Edits to a minibinder against a TerB family protein

The target was the TerB family tellurite resistance protein from Alistipes indistinctus.

Target sequence: MLKLFTKSTRNQNSEVDQFYSQFSEEQKAAIICNLFVMMAADGNLHGNEKNLLNSICDSFSMPLEDIAVTKLARKGAEYASTILNDMELSQKEWYIMLLYSMIYADGHADEEEIDLLIHLAEQIGVSQEQCAKIIEKSISIMNQFIK

Starting binder sequence: QKSPFKEIKYAFGEIEINGKPYIVFVLQYKTRKGKRNIYAVILKPNELDDDDREEVLDLIREIIEFADEHADDDDVDLDELYDLIDRLIDVLDQ

Predicted starting complex, target first:
């Protein structure tokens, strides 16, 4: 999943472009908003998670200071999540894997970060049990790819 | 019986994303009904004029002070927090 963010934009195949084009502008802003919230959740604003946020902003062609993002952030992560509730299941799985990748960016996931992930997943209709399965899938993919 | 979850949490600082610096503030709190609310302010350093930036930073400091004073309180009157948040948003959305 994460490798889709690092592909060159030059000569990208239509499948990758089509996947990103399925998100509305408001959905893109909500994803960036909640990804930022996940990054900042542990109070550490100087971690390695910035690289993932950079990659998503680039892939969506939407900088963090975009008014769509900053207005959603001021309405709150719960409101932003209501925009994402209508996503397809595969999009929701991708989003949850993305949030988990933010947590795991420094190699450690603490309990409060996992609780926030579960909270955000529930707000888009993904149960804690479904979220755990998605996390296990994310770990398996990461282990195959990194090792 | 009582959850170890703190009722009000925040992060405040300067970060760099895609080579651009930002001043950021993230606030989490629980309402009396148990609803978890999470808000964020994201600013470039020169986005606001000096007076508005000072007012935003002062309001952020007031929110932080409120959170620190009530960190261990079980029953916090959030009306002051809501007023500070509303004032902060008014400056940002003008």

Nothing here was measured experimentally; all structures and binding effects were predicted by computation.

The first step changed binder glutamine 28 to tyrosine and leucine 92 to aspartate, and the variant was predicted to grip far worse than the start. The start remained the template, the best design so far. Leu92 had rested against target Arg74, while Gln28 had only grazed target Ala41. The variant could not be placed reliably, so the cause stayed unclear.

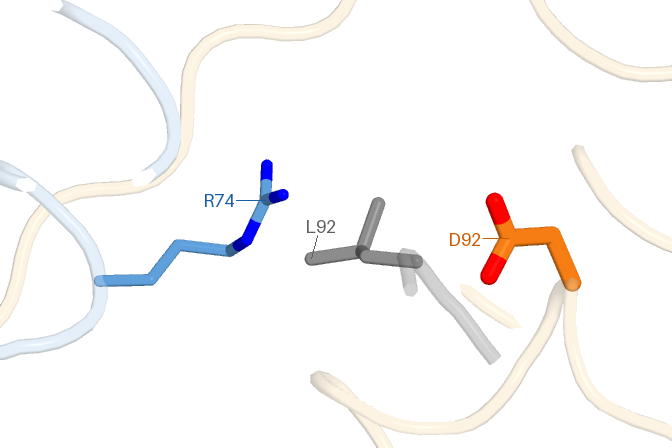
Leucine 92 to aspartate near target Arg74, overlaid on the earlier pose, with the old side chain gray, the new one orange and the target blue. The close-ups each come from a single predicted structure, whose polar contacts are dashed; a bond that most other predictions lack is treated as absent in the text.

Modelling of isoleucine 17 to methionine with tyrosine 39 to asparagine showed greatly improved binding. The longer, flexible Met17 kept isoleucine's contacts with target Lys50 and Leu64 and also reached Leu53 and Asn54. Tyr39 had lain along target Arg74 to Gly76, whereas Asn39 hydrogen-bonded to the Arg74 backbone. Either gain may have outweighed a lost salt bridge between binder Lys35 and target Glu78. Both edits entered the template.

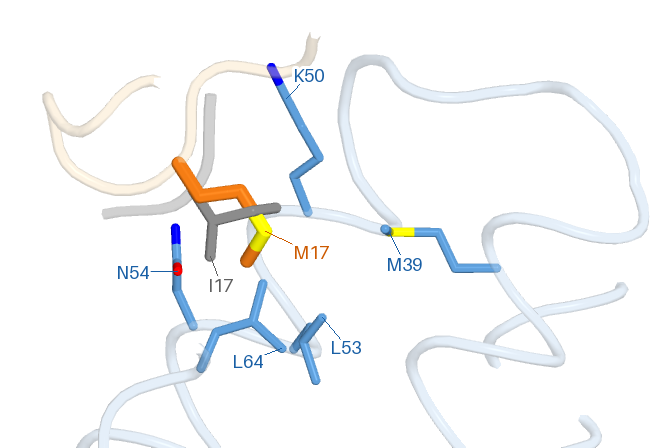
Isoleucine 17 to methionine, with target Lys50, Leu53, Asn54 and Leu64.

Valine 24 to glycine with asparagine 37 to glycine appeared inconsequential for predicted binding, and the template stayed. Val24 had sat against target Phe36 and Asn37 against target Glu78. The glycines scarcely reached either, suggesting that neither contact was essential.

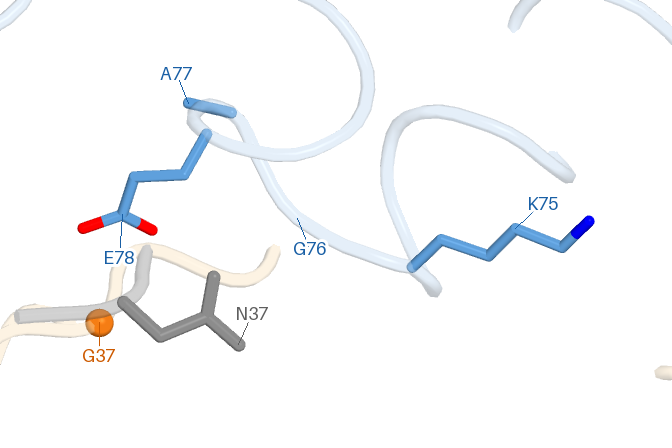
Asparagine 37 to glycine, beside target Lys75 through Glu78.

With lysine 9 to tyrosine and valine 26 to threonine in place, computed binding was far weaker than for the template. Uncharged Tyr9 lost lysine's salt bridge to target Glu112, and the more polar Thr26 touched target Ala40 instead of Phe36. Binder Arg36 picked up a bridge to Glu112, apparently without compensating.

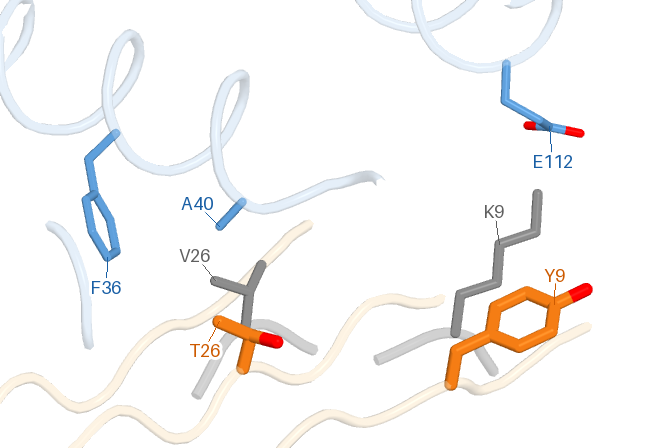
Valine 26 to threonine and lysine 9 to tyrosine, with target Phe36, Ala40 and Glu112.

For this binder, lysine 20 to leucine with glutamate 47 to aspartate was predicted to hinder binding. Lys20 had paired with target Glu65 and Glu47 with target Arg74. Neither replacement held a lasting contact, probably because leucine lacked the charge and aspartate the reach.

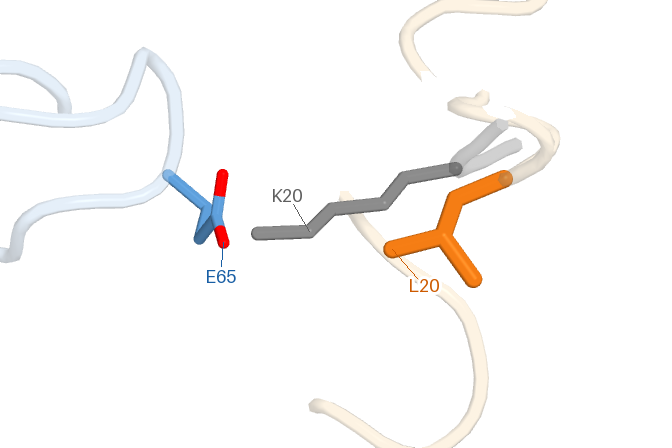
Lysine 20 to leucine, near target Glu65.

All told, the variant with tyrosine 22 to isoleucine and isoleucine 42 to glycine was expected to bind far more weakly. Tyr22 had leaned on target Leu64 and hydrogen-bonded to Glu65, while Ile42 had nestled among target Phe36, Leu64 and Thr70. No dependable complex emerged, but shrinking both side chains plausibly hollowed out this largely nonpolar contact.

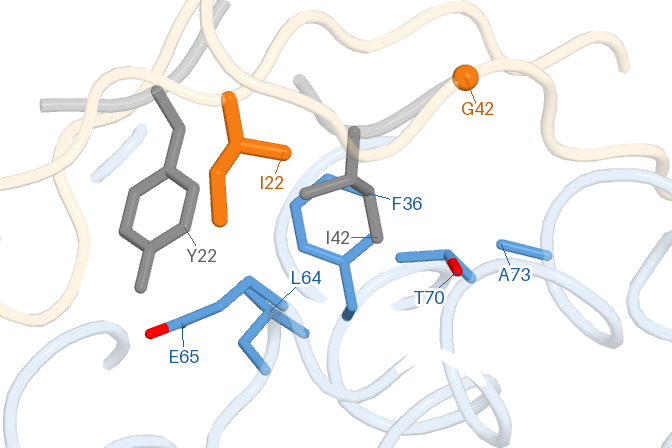
Tyrosine 22 to isoleucine and isoleucine 42 to glycine, with target Phe36, Leu64, Glu65 and Thr70.

With asparagine 18 to lysine and isoleucine 38 to threonine, the modelled binder gripped far better. Asn18 had merely brushed target Asn54; Lys18 lay against it and formed a salt bridge with target Asp58. Thr38 gave up isoleucine's packing on target Val37 and Leu116, kept the backbone hydrogen bonds to Ala77 and Glu78, and added a bond from its hydroxyl to Glu78. Both edits thus supplied partners for acidic target residues, which may explain the gain, and both were carried forward.

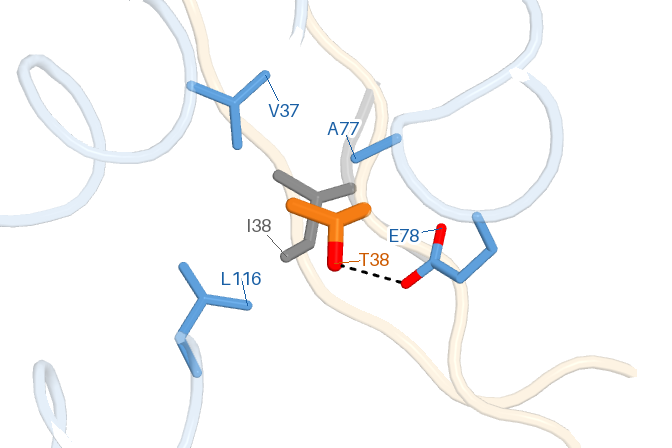
Isoleucine 38 to threonine, with target Val37, Ala77, Glu78 and Leu116.

The prediction for asparagine 39 to serine with isoleucine 89 to serine was essentially unaltered binding, and neither was kept. Ser39 lost the hydrogen bond to the target Arg74 backbone, and Ser89 lost a faint touch on the same residue. New contacts, binder Lys2 with target Asp42 and binder Asn37 with target Lys75, may have offset this.

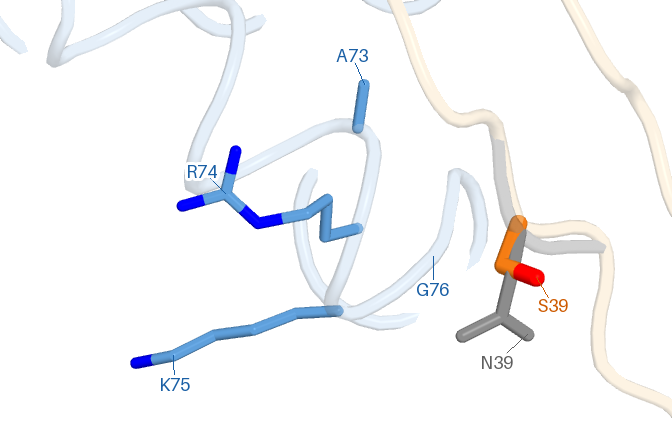
Asparagine 39 to serine, beside target Ala73 through Gly76.

Alanine 11 to arginine with lysine 18 to tryptophan appeared highly detrimental to computed binding. Arg11 engaged target Ala41 to Gly43, which alanine had hardly reached, and Trp18 contacted target Asn54 and Leu64. However, the bridge to target Asp58 vanished, as did that from binder Lys20 to target Glu65. Added packing seemed a poor exchange for paired charges.

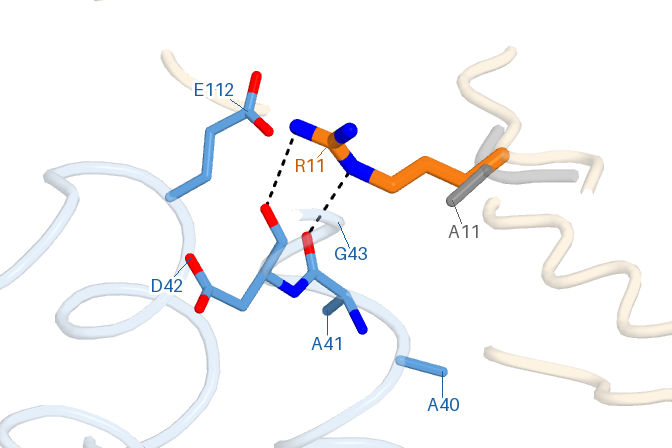
Alanine 11 to arginine, with target Ala41, Asp42 and Gly43.

With methionine 17 to isoleucine and lysine 18 to asparagine restoring the starting residues, predicted binding was far weaker than for the template. Packing against target Lys50, Leu53 and Asn54 faded, and the Asp58 bridge disappeared. This supported the Met17 and Lys18 pair without separating their contributions.

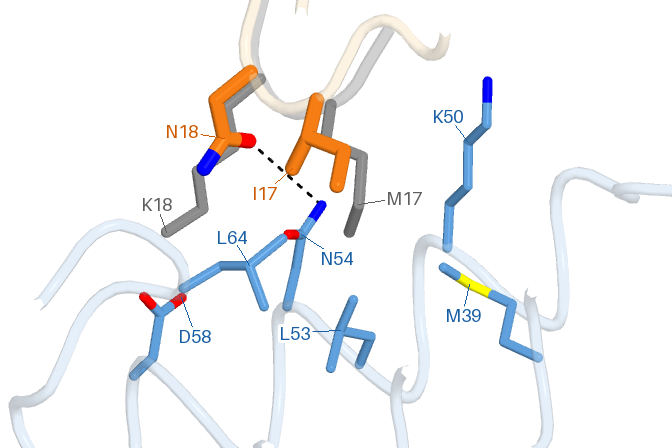
Methionine 17 to isoleucine and lysine 18 to asparagine, with target Lys50, Leu53, Asn54 and Asp58.

Lysine 9 to arginine with arginine 36 to histidine severely hindered modelled binding. Arg9 preserved the bridge to target Glu112. His36 stayed against target Leu116 and His119 but, being shorter and mostly neutral, lost the bridge to Asp115. That loss may have been compounded by binder Glu7 coming close to the like-charged Glu112.

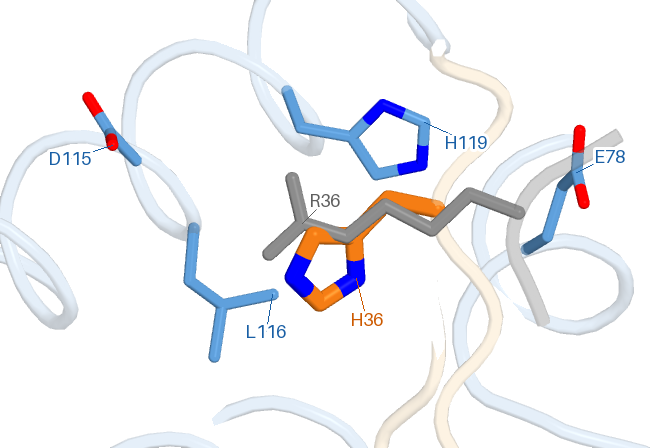
Arginine 36 to histidine, with target Asp115, Leu116 and His119.

Overall, the variant with isoleucine 15 to leucine and threonine 38 to isoleucine was predicted to bind much more weakly. Leu15 added target Phe36 and Lys50 to the existing Leu45 contact, and Ile38 regained target Val37 and Leu116. The hydrogen bonds to target Glu78 were lost, however, along with binder Arg36's bridge to target Asp115, and these probably mattered more.

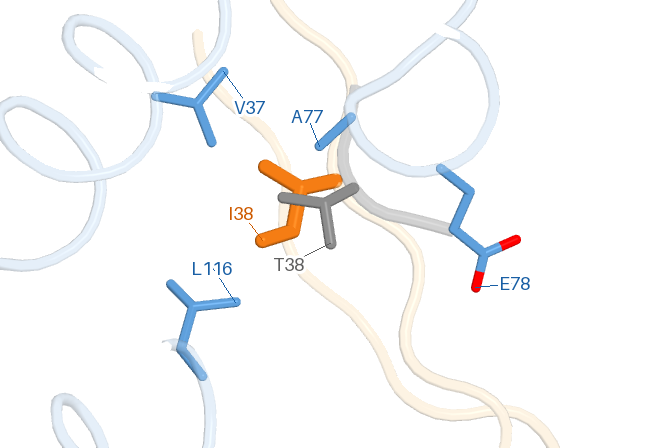
Threonine 38 to isoleucine, with target Val37, Ala77, Glu78 and Leu116.

With proline 4 to glutamine and alanine 40 to aspartate, the binder was expected to grip far worse. Pro4 had touched target Asp115, and Ala40 had sat against target Phe36 while pairing its backbone with target Ala73 and Arg74. The variant's placement was uncertain, though burying a carboxylate beside that aromatic ring would likely be costly.

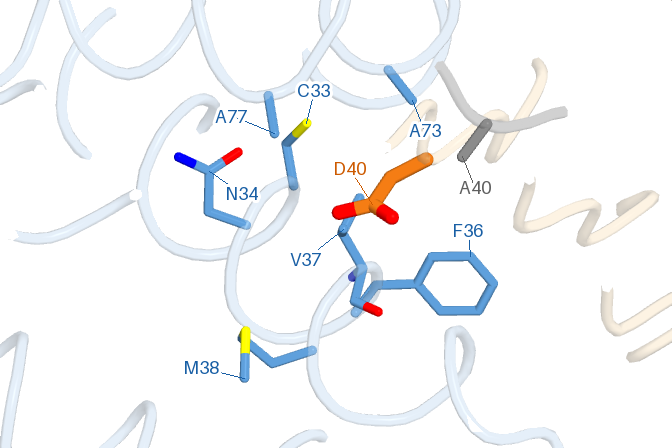
Alanine 40 to aspartate, overlaid on the earlier pose, with target Phe36, Val37 and Ala73.

Calculations for glutamine 28 to valine with isoleucine 42 to tryptophan gave greatly impaired binding. Val28 lost only marginal contacts with target Ala41 and Leu116. Trp42 retained target Phe36, Leu64 and Thr70, adding Val69, Ala73 and a hydrogen bond to the Leu64 backbone. The contacts did not explain the decline, although crowding by the large ring was possible.

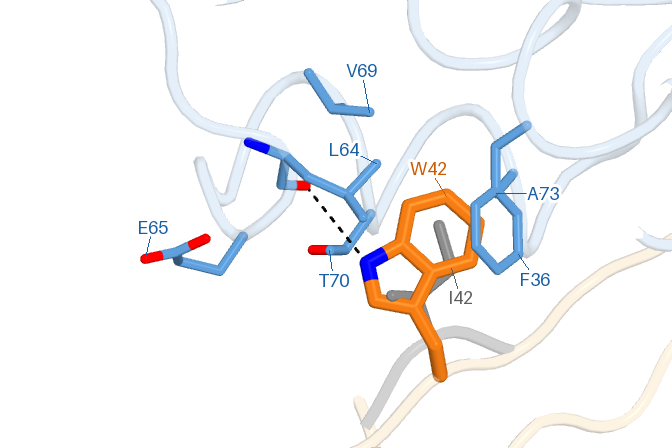
Isoleucine 42 to tryptophan, with target Phe36, Leu64, Val69, Thr70 and Ala73.

Glutamate 16 to aspartate with threonine 38 to leucine appeared very harmful to predicted binding. Asp16 kept the backbone hydrogen bond to target Lys50. Leu38 kept its backbone bonds and pressed against target Val37 and Ala77, but had no hydroxyl for Glu78. That was a likely cause, although binder Lys20 also lost its bridge to target Glu65.

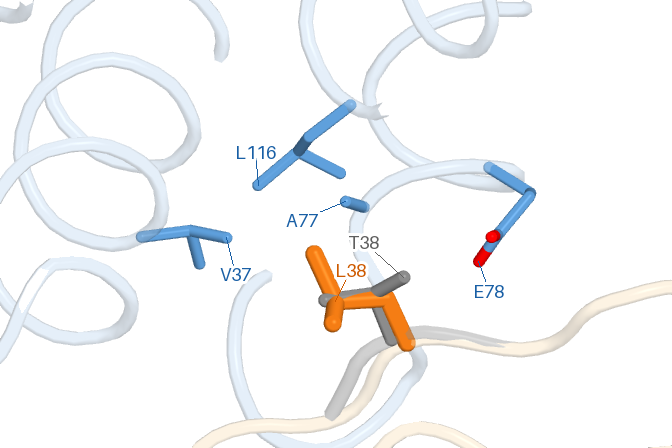
Threonine 38 to leucine, with target Val37, Ala77 and Glu78.

With lysine 9 to alanine and aspartate 93 to glutamate in place, computed binding was weaker than for the template. Glu93 maintained the salt bridge to target Arg74 and added packing there, while Ala9 could not pair with target Glu112. The missing charge seemed the likelier cause.

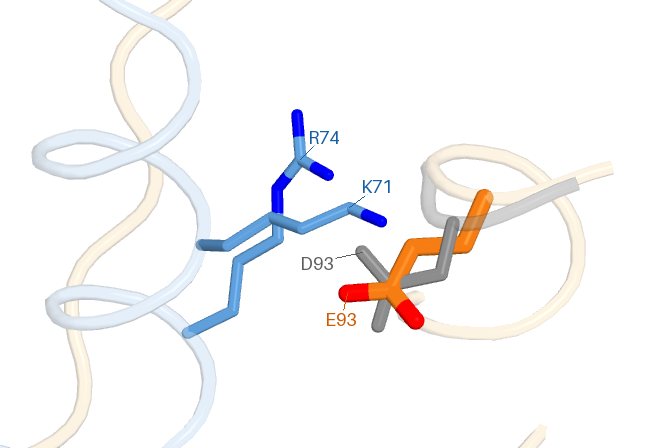
Aspartate 93 to glutamate, near target Lys71 and Arg74.

Arginine 36 to leucine with threonine 38 to tyrosine was predicted to hinder binding greatly. Leu36 still met target His119 but lost Leu116 and the Asp115 bridge. Tyr38 settled against target Val37 and Leu116 without bonding to Glu78. Again, nonpolar contact apparently failed to replace polar partners.

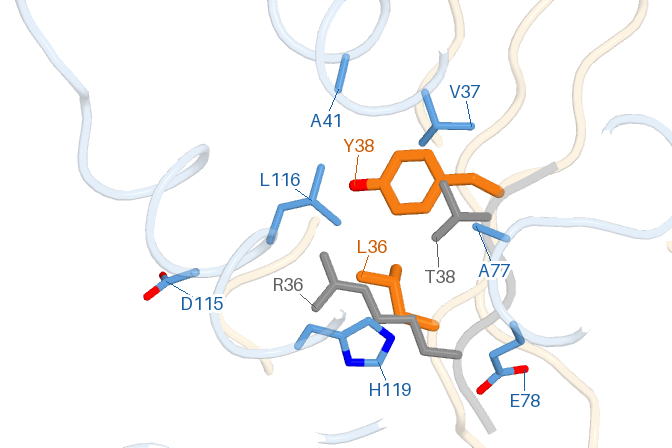
Threonine 38 to tyrosine and arginine 36 to leucine, with target Val37, Glu78, Asp115, Leu116 and His119.

The best design was the template from the seventh step, carrying Met17, Lys18, Thr38 and Asn39. It was predicted to bind far better than the start, with a confidently modelled interface.

Final binder sequence: QKSPFKEIKYAFGEIEMKGKPYIVFVLQYKTRKGKRNTNAVILKPNELDDDDREEVLDLIREIIEFADEHADDDDVDLDELYDLIDRLIDVLDQ

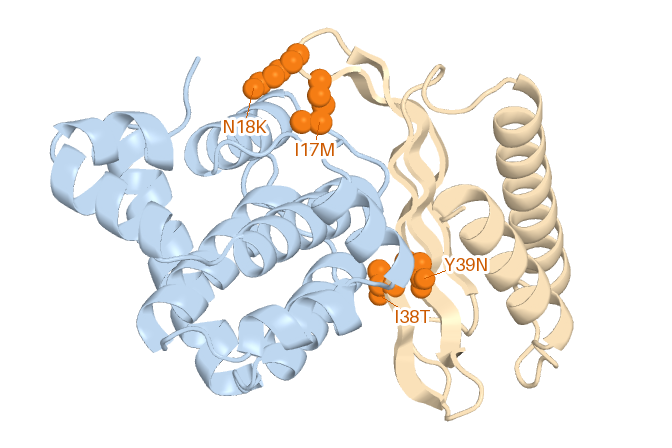
The final complex, with the target pale blue, the binder pale orange and side chains differing from the start as orange spheres.

Because edits came in pairs, preferences at single positions remained inferences. The predictions favored a binder strand whose backbone paired with target Ala73, Arg74 and Ala77 through positions 38 and 40. Against target Phe36 they favored a small nonpolar residue at binder position 40 and a medium one at 42, with binder Tyr22 reaching target Glu65 and flexible Met17 against target Lys50 and Leu53.

Around that center, they favored partners for the target's acids: positive binder side chains at 9, 18, 20 and 36 for Glu112, Asp58, Glu65 and Asp115 respectively, and threonine at 38 for Glu78. Binder Leu92 and Asp93 covered target Arg74, while smaller residues were tolerated at binder positions 24, 37, 39 and 89. The predictions disfavored variants that removed those positive charges, put a larger hydrophobic side chain at 38, placed aspartate at 40 or 92, or made position 42 very small or very large.